The surface this nanobody covers belongs to a DinB-like domain-containing protein from a Vulcanimicrobiota bacterium. It combines a largely nonpolar loop with neighboring helices that carry both hydrophobic and charged side chains.

The target sequence: MSAARARARRYGLRVVFADLGDWAACELLAEYDARNREIRVNRRVAGSLRGTELRRFVDLAVAHELYHHREAIGEVRRLEKRSEREAAADAFALTVVALQ

The starting nanobody: QVQLQESGGGLVEAGGSLRLSCLGSGLISLNSGRGWFRQAPGKEREFVASIIQFVSLTNYADSVKGRFTISRDNAKNTVYLQMSSLKPEDTAVYYCAGGVGRSGRVWGQGTQVTVSS

Modelled complex:
């Protein structure tokens, strides 16, 4: 089990694979669902990957969405601009993967 | 507040090459893919190429396979389309696109590529 998925589990989040729709090559990679306490990874993208690339994709996607959970529960400050919040989520994801 | 800006278009002879660039500002790139689309006069906008930042996953339309290469420079928040062996049929306005979560896609304003015979 990857560090990102293990960390999500410690927060009480499920990680599931689901069809998040066809975005015509601009695929939504994952999403966080606070109501259902889950992180959904886009199965269309994951299904195109194998081995190390699949694991790397899942780890980065899960860590990115976990950051949004941390925002939702007040563990990190929610920045004013959406672009800043997404950049912070990206930075967190890269840090989590790099520490593995 | 996410914006994309294409550059690098122009007039080129058949068989020539061009490199298009797509600079993003405010774009949240790791949560979705980036891509290139094109639209010729009187035609629908069509997919050209896409790239997913975290992995080596690229996709190409059959009409451009082997001639076009998509790449990304994450430090510059820039996506490139290297076009070679250009044909008059490649004449179009080229648009870059990026996903913005469930809000769909954001588009650039386009850059004209004209391939003369």
């Amino acid at each position: 089990m990857s560090a990102a998925r293990a960390r999500a589990r410690r927060y009480g989040l499920r990680v599931v694979f689901a069809d998040l729709g066809d975005w015509a090559a601009c695929e939504l990679l994952a999403e966080y669902d606070a109501r259902n306490r889950e992180i959904r990874v886009n199965r269309r993208v994951a299904g195109s990957l194998r081995g190390t690339e699949l694991r790397r994709f899942v780890d980065l996607a899960v860590a990115h969405e976990l950051y949004h959970h941390r925002e939702a529960i007040g563990e990190v400050r929610r920045l004013e601009k959406r672009s800043e919040r997404e950049a912070a989520a990206d930075a967190f994801a890269l840090t989590v993967v790099a520490l593995q | 507040q996410v914006q994309l800006q294409e550059s690098g278009g122009g007039l080129v002879e058949a068989g020539g090459s061009l490199r298009l660039s797509c600079l993003g500002s405010g774009l949240i790139s790791l949560n979705s893919g980036r891509g290139w689309f094109r639209q010729a006069p009187g035609k629908e906008r069509e997919f050209v190429a896409s790239i997913i930042q975290f992995v080596s996953l690229t996709n190409y339309a059959d009409s451009v396979k082997g001639r076009f290469t998509i790449s990304r420079d994450n430090a510059k928040n820039t996506v490139y389309l290297q076009m070679s062996s250009l044909k008059p049929e490649d004449t179009a306005v080229y648009y870059c696109a990026g996903g913005v979560g469930r809000s769909g896609r954001v588009w650039g304003q386009g850059t004209q590529v004209t391939v003369s015979s």

All structures and binding outcomes here are computed predictions, not measurements. Numbering runs sequentially along each chain and follows no antibody scheme.

At the start, the binder's CDR1 sets L30 against target D90 and L94, while N31 pairs its backbone with that of target L29. In CDR2, I52, F54, V55 and L57 cover a patch that includes target L29, V45, L49, F57 and L60. CDR3 reaches target C26, E31 and R82. Each mutant is built on and compared with the best design so far, called the reference.

Following G33A, F54S and G99P, how does the binder compare with the starting design? It is predicted to bind better. In CDR1, A33 adds a methyl group that rests on target C26, which glycine only grazed. In CDR2, S54 gives up the ring's contact with target L60 but keeps the backbone hydrogen bond to target R56. P99 makes no lasting contact, though proline may stiffen CDR3. No edit can be credited alone, and all three enter the reference.

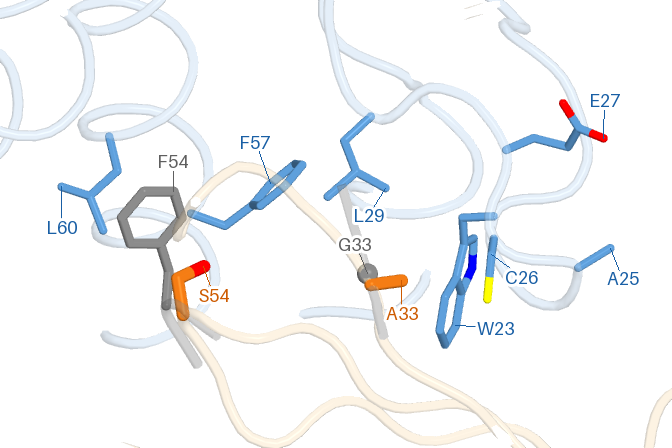
F54S and G33A near target C26, E27 and L60, with old side chains gray, new ones orange and target residues blue. Only one of the repeated predictions is pictured each time, with dashes for its possible hydrogen bonds; a bond that most other predictions lack is treated as absent in the text.

Would V55Y make this binder worse or better? Far worse, by prediction. In CDR2, V55 nestles among target L49, E53, R56 and F57, whereas the tyrosine mutant cannot be placed reliably. A space that suits valine is probably too tight for a phenol ring.

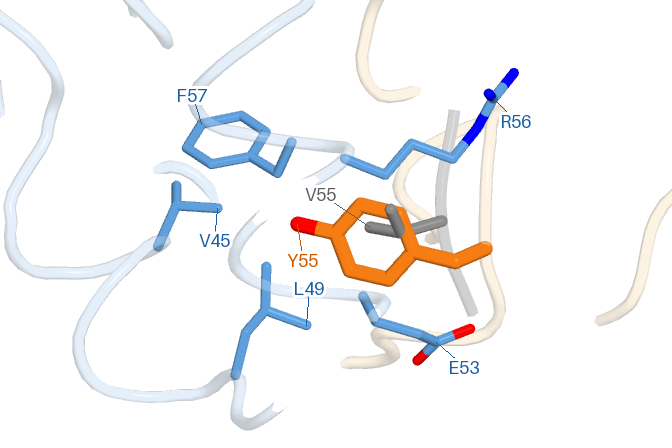
V55Y laid onto the reference pose, with target L49, E53, R56 and F57.

What does S50I do to binding? It weakens predicted binding. S50 in CDR2 touches target A24 and hydrogen-bonds to its backbone, and the mutant has no dependable pose. Losing the hydroxyl or adding branched bulk so near the target loop could be responsible.

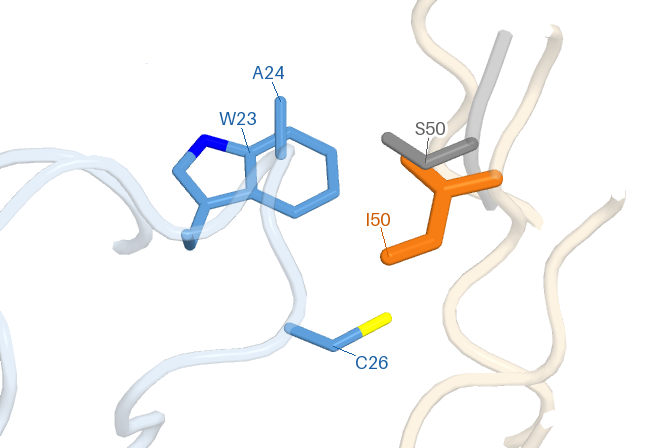
S50I beside target W23, A24 and C26.

Is the mutant with I28E, L30I and G35M worth pursuing? No, it is expected to bind worse. Among these CDR1 edits, I30 adds contact with target L60 and M35 leans on target C26, but binder A33, F37 and S50 lose packing against the target loop. Methionine may crowd that loop, and E28 brings a negative charge near target D90; the effects cannot be separated.

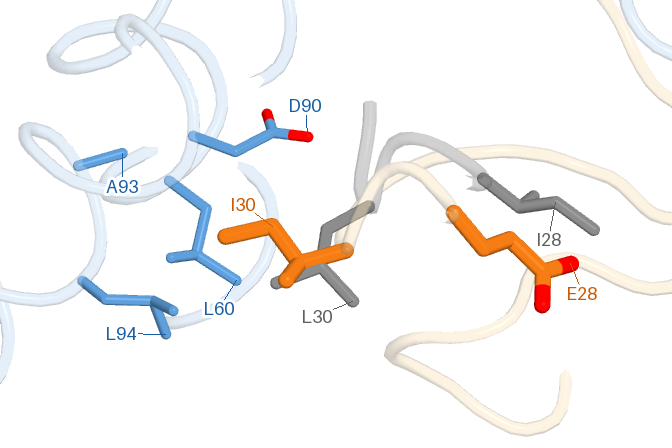
L30I and I28E with target L60, D90, A93 and L94.

True or false: S56M, N59M and G101Y would favor binding? False; computed binding is about the same, so the reference stays. In CDR2, M56 loses a backbone hydrogen bond to target E53, and M59 covers target W23 and A24 as asparagine did. In CDR3, Y101 gains packing on target R82. The gain and loss may cancel, or neither may matter much.

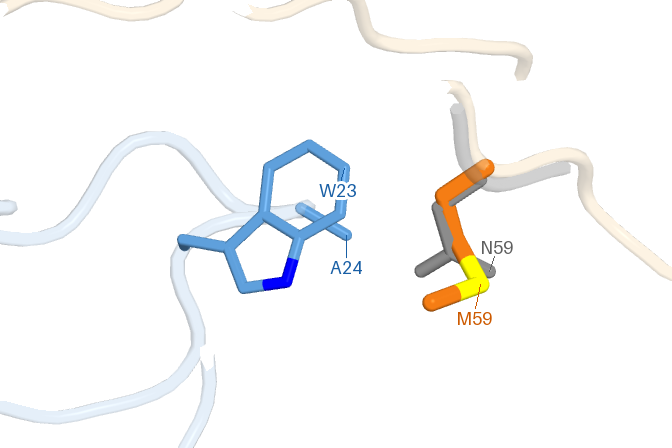
N59M beside target W23 and A24.

How, do I28L, S32P and R102N change binding? They erode it in the model. Binder I28 and S32 in CDR1 only skim the target, while R102 in CDR3 lies on target L28 and forms a salt bridge with target E31. Asparagine cannot supply that charge, and proline may distort CDR1, but the mutant's placement is too uncertain to tell.

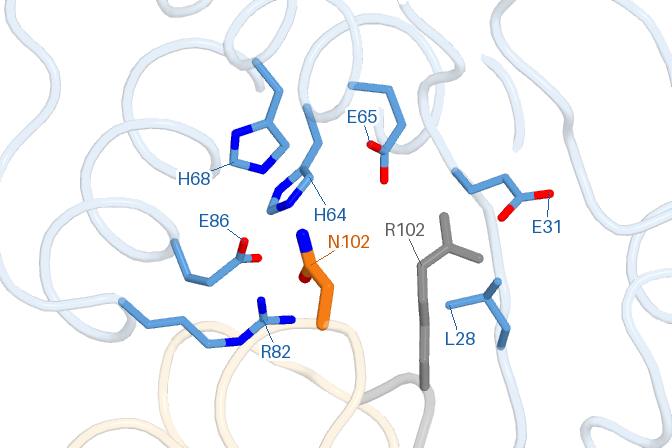
R102N laid onto the reference pose, with target residues including L28 and E31.

After R105V, how does the binder compare with the reference? It is predicted to bind worse. R105 in CDR3 hydrogen-bonds to the backbone of target A25 and forms a salt bridge with target E27. Valine offers only packing on target C26, and binder A33 and S50 also lose their holds on the loop. Arginine's reach and polar tip seem useful here.

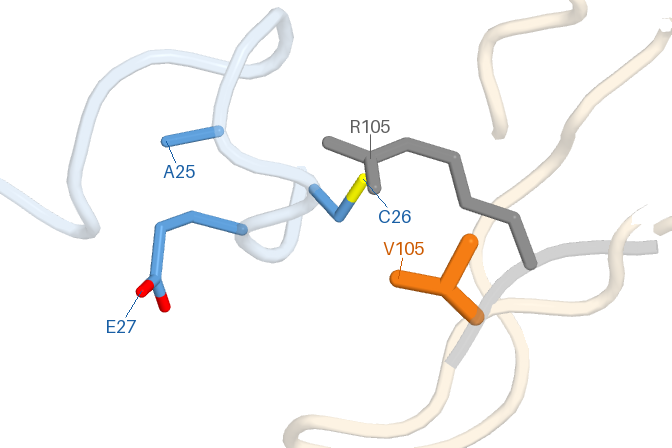
R105V with target A25, C26 and E27.

Would S32M, R34M and G101P make binding worse or better? Better, the model predicts, and all three are carried forward. P101 in CDR3 settles on target L28, where glycine merely brushed target R82. The two CDR1 methionines, like the residues they replace, hardly meet the target. The pose shifts: binder N31 regains its backbone pairing with target L29 and bonds to the backbone of target A30, while binder S29 loses a hydrogen bond to target D90 and some framework packing goes. Better backbone pairing may explain the gain, though no single edit is isolated.

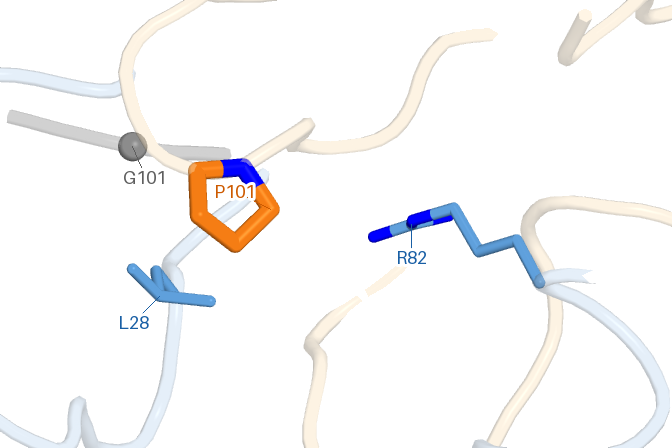
G101P with target L28 and R82, the old binder laid onto the new pose.

What does I52N do to binding? It greatly weakens modelled binding. I52 in CDR2 presses on target L29, whereas asparagine only grazes target L29, V45 and F57. A polar amide probably finds little to replace water in this greasy patch, and a new hydrogen bond from binder S29 to target E86 does not compensate.

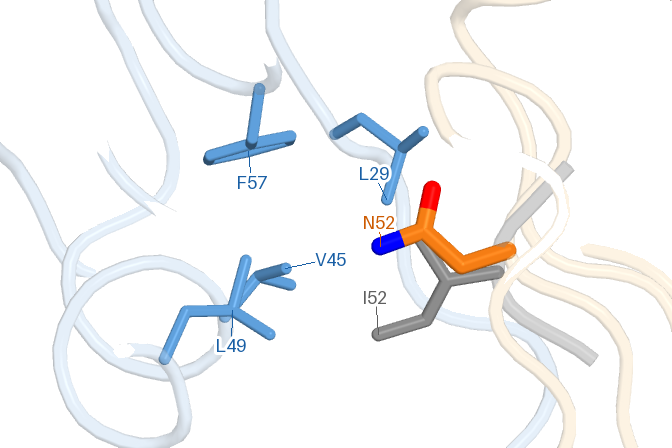
I52N among target L29, V45, L49 and F57.

Is the mutant with G26L, S29G and G98A worth pursuing? No, its predicted binding is worse. In CDR1, L26 loses glycine's backbone hydrogen bond to target R82, while binder positions 29 and 98 stay at the fringe of the interface. Binder N31 also loses its bonds to the backbone of target L29 and A30, suggesting that adding and removing glycines alters how CDR1 sits.

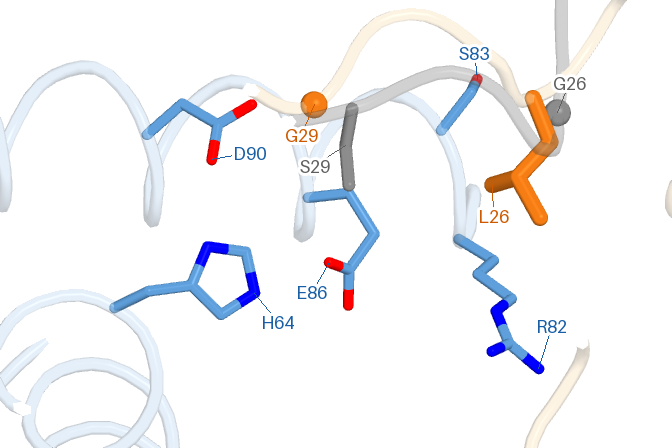
G26L and S29G with target R82, S83, E86 and D90.

True or false: L27F would favor binding? False; it is predicted to disfavor it. L27 in CDR1 scarcely reaches target R82, while phenylalanine lies against target R82 and E86. Elsewhere, binder S54 trades packing on target L60 for a backbone hydrogen bond to target R56. These contacts do not clearly explain the decline.

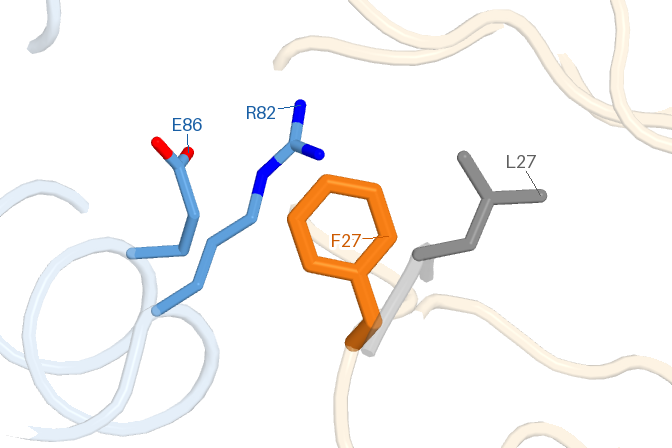
L27F beside target R82 and E86.

How, briefly, does G104P change binding? It erodes computed binding. G104 in CDR3 just brushes target W23, and proline makes no stable contact. Yet the pose moves, gaining packing on target A24 and A25 while binder N31 and A33 lose their bonds to the target backbone. Proline may force a CDR3 shape that pulls the binder out of register.

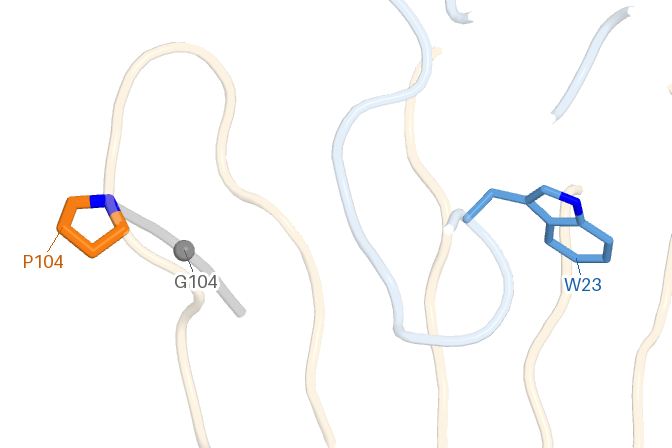
G104P near target W23.

Following L30Y, I52W and V100W, how does the binder compare with the reference? It is expected to bind far worse. In the reference, binder L30 fits against target D90 and L94, binder I52 meets target L29, and V100 in CDR3 lightly touches target W23. No trustworthy pose emerges with the three large rings, perhaps because one or more overfills its site.

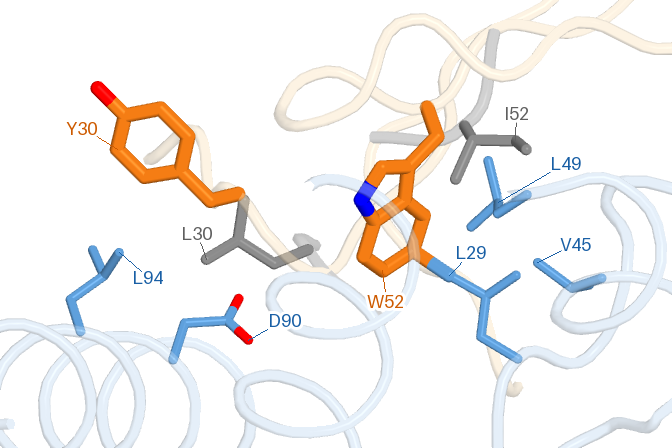
L30Y and I52W with target L29, V45, L49, D90 and L94.

Would G26E, A33F and V55D make the binder worse or better? Far worse in the prediction, with no settled pose. Beforehand, binder G26 bonds to target R82, binder A33 pairs backbones with target E27, and binder V55 rests on target R56 and F57. Phenylalanine may pry the paired backbones apart, and aspartate may bury a charge, but the blame cannot be assigned.

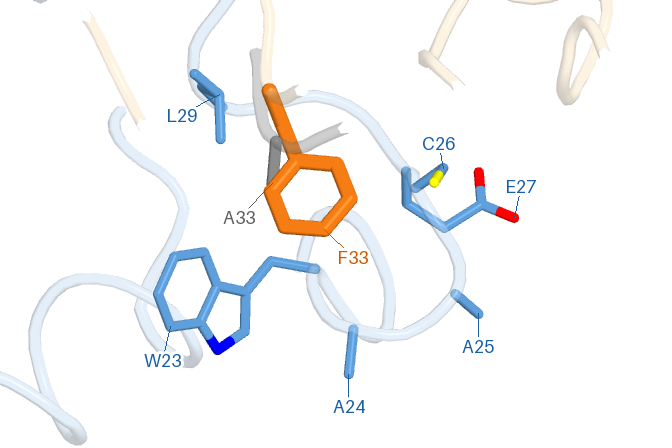
A33F beside the target loop, including C26, E27 and L29.

What does L30I do on its own? It weakens predicted binding. This CDR1 position keeps its packing and backbone hydrogen bond with target D90, but swaps contact with target L94 for target L60. Isoleucine branches closer to the backbone, so leucine's shape seems to matter. The earlier mutant containing I30 keeps its contact with target L94, so that loss may not be the whole story.

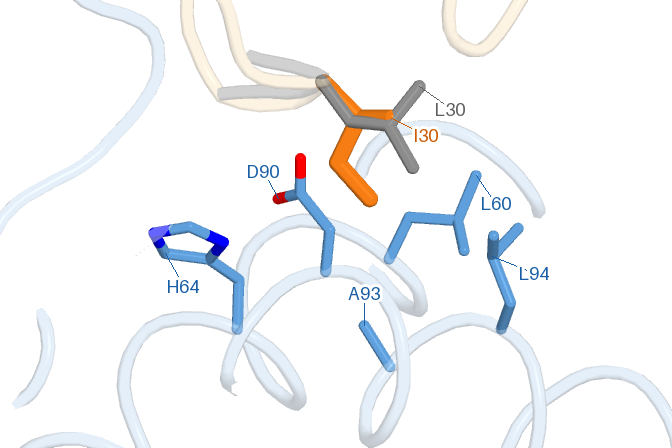
L30I with target L60, H64, D90 and L94.

Is the mutant with S29Y, N31S and R105G worth pursuing? No, it is modelled as binding far worse, and its position is unresolved. Binder S29 is peripheral, but binder N31 hydrogen-bonds to target L29, A30 and E65 and lies on target H64. Serine is probably too short to keep that whole network, and glycine removes the side chain that binder R105 lays on target C26. Any of the three edits could contribute.

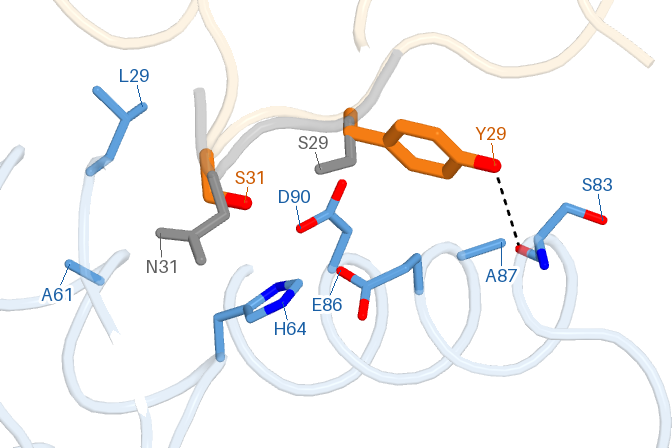
N31S and S29Y with target residues including L29, H64, E86 and D90.

True or false: A33Y, S54D and P99I would favor binding? False; they are predicted to disfavor it strongly. In the reference, binder A33 sits against target C26 and E27, binder S54 touches target L60, and binder P99 now lies across target W23, C26, E27 and L28. The mutant has no reliable placement. Crowding by tyrosine, a charge beside leucine and a looser CDR3 are all plausible causes.

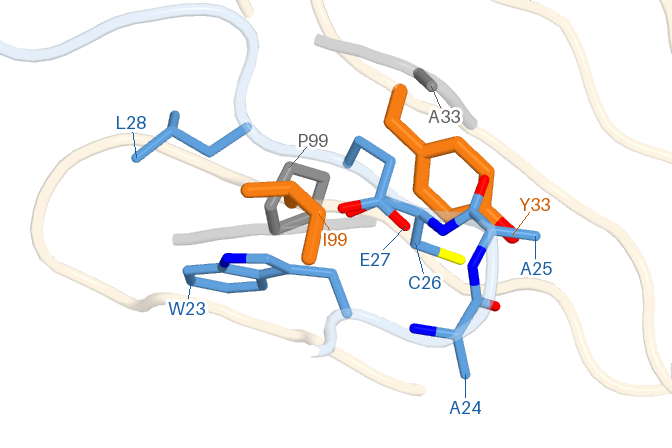
P99I and A33Y laid onto the reference pose, with target W23 through L28.

How, in short, does L57K change binding? It boosts predicted binding, and the edit is kept. L57 in CDR2 only skims target L49 and E53, while lysine packs against the first and forms a salt bridge with the second. Binder I52 also gains contact with target V45. Lysine's hydrocarbon stem and charged tip appear to suit this border between nonpolar and acidic surface.

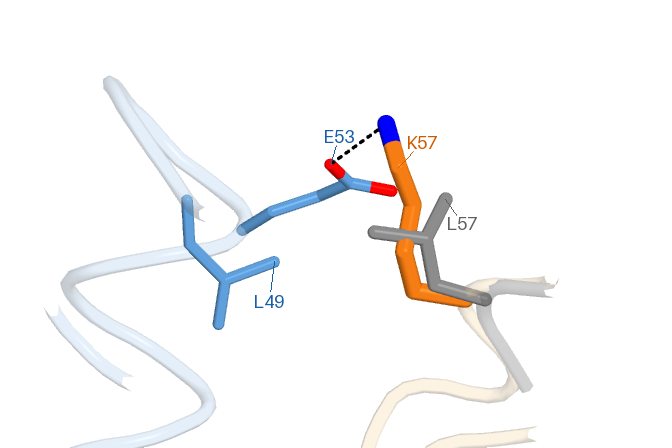
L57K beside target L49 and E53.

This mutant is the best design overall, predicted to bind far better than the start and with a confidently modelled interface. It carries S32M, G33A, R34M, F54S, L57K, G99P and G101P.

Its sequence: QVQLQESGGGLVEAGGSLRLSCLGSGLISLNMAMGWFRQAPGKEREFVASIIQSVSKTNYADSVKGRFTISRDNAKNTVYLQMSSLKPEDTAVYYCAGPVPRSGRVWGQGTQVTVSS

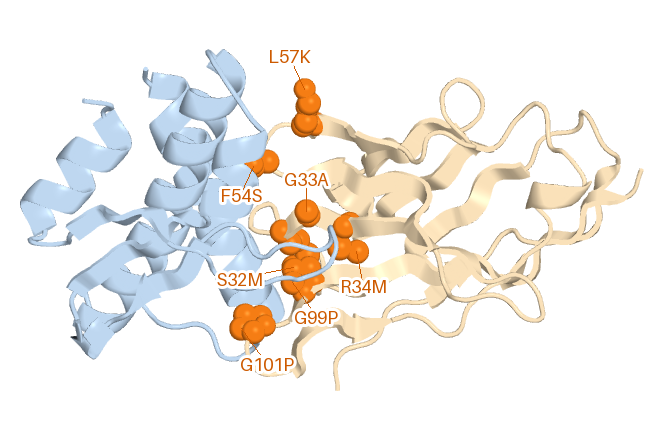
The whole final complex, with the target pale blue, the binder pale orange and side chains that differ from the start as orange spheres.

The predictions favor a binder whose CDR1 pairs with the backbone of the target loop, N31 with target L29 and A33 with target E27. Asparagine at binder position 31 also reaches target H64 and E65, and position 33 appears to need a small side chain, although both are varied only alongside other edits. Leucine is preferred to isoleucine at binder position 30, against target D90 and L94. In CDR3, P99 and P101 cover the target loop, and R105 adds a hydrogen bond to its backbone.

In CDR2, the predictions favor a small polar residue at 50, aliphatic side chains at 52 and 55 for the patch around target L29, V45 and F57, and lysine at 57 beside target E53. They argue against a polar residue at binder position 52, proline at 104, and aromatic rings at 27 or 55 and probably at 30, 33 and 52. Extra contacts alone do not ensure better predicted binding: this target appears to want side chains that fit closely while leaving the backbone pairing intact.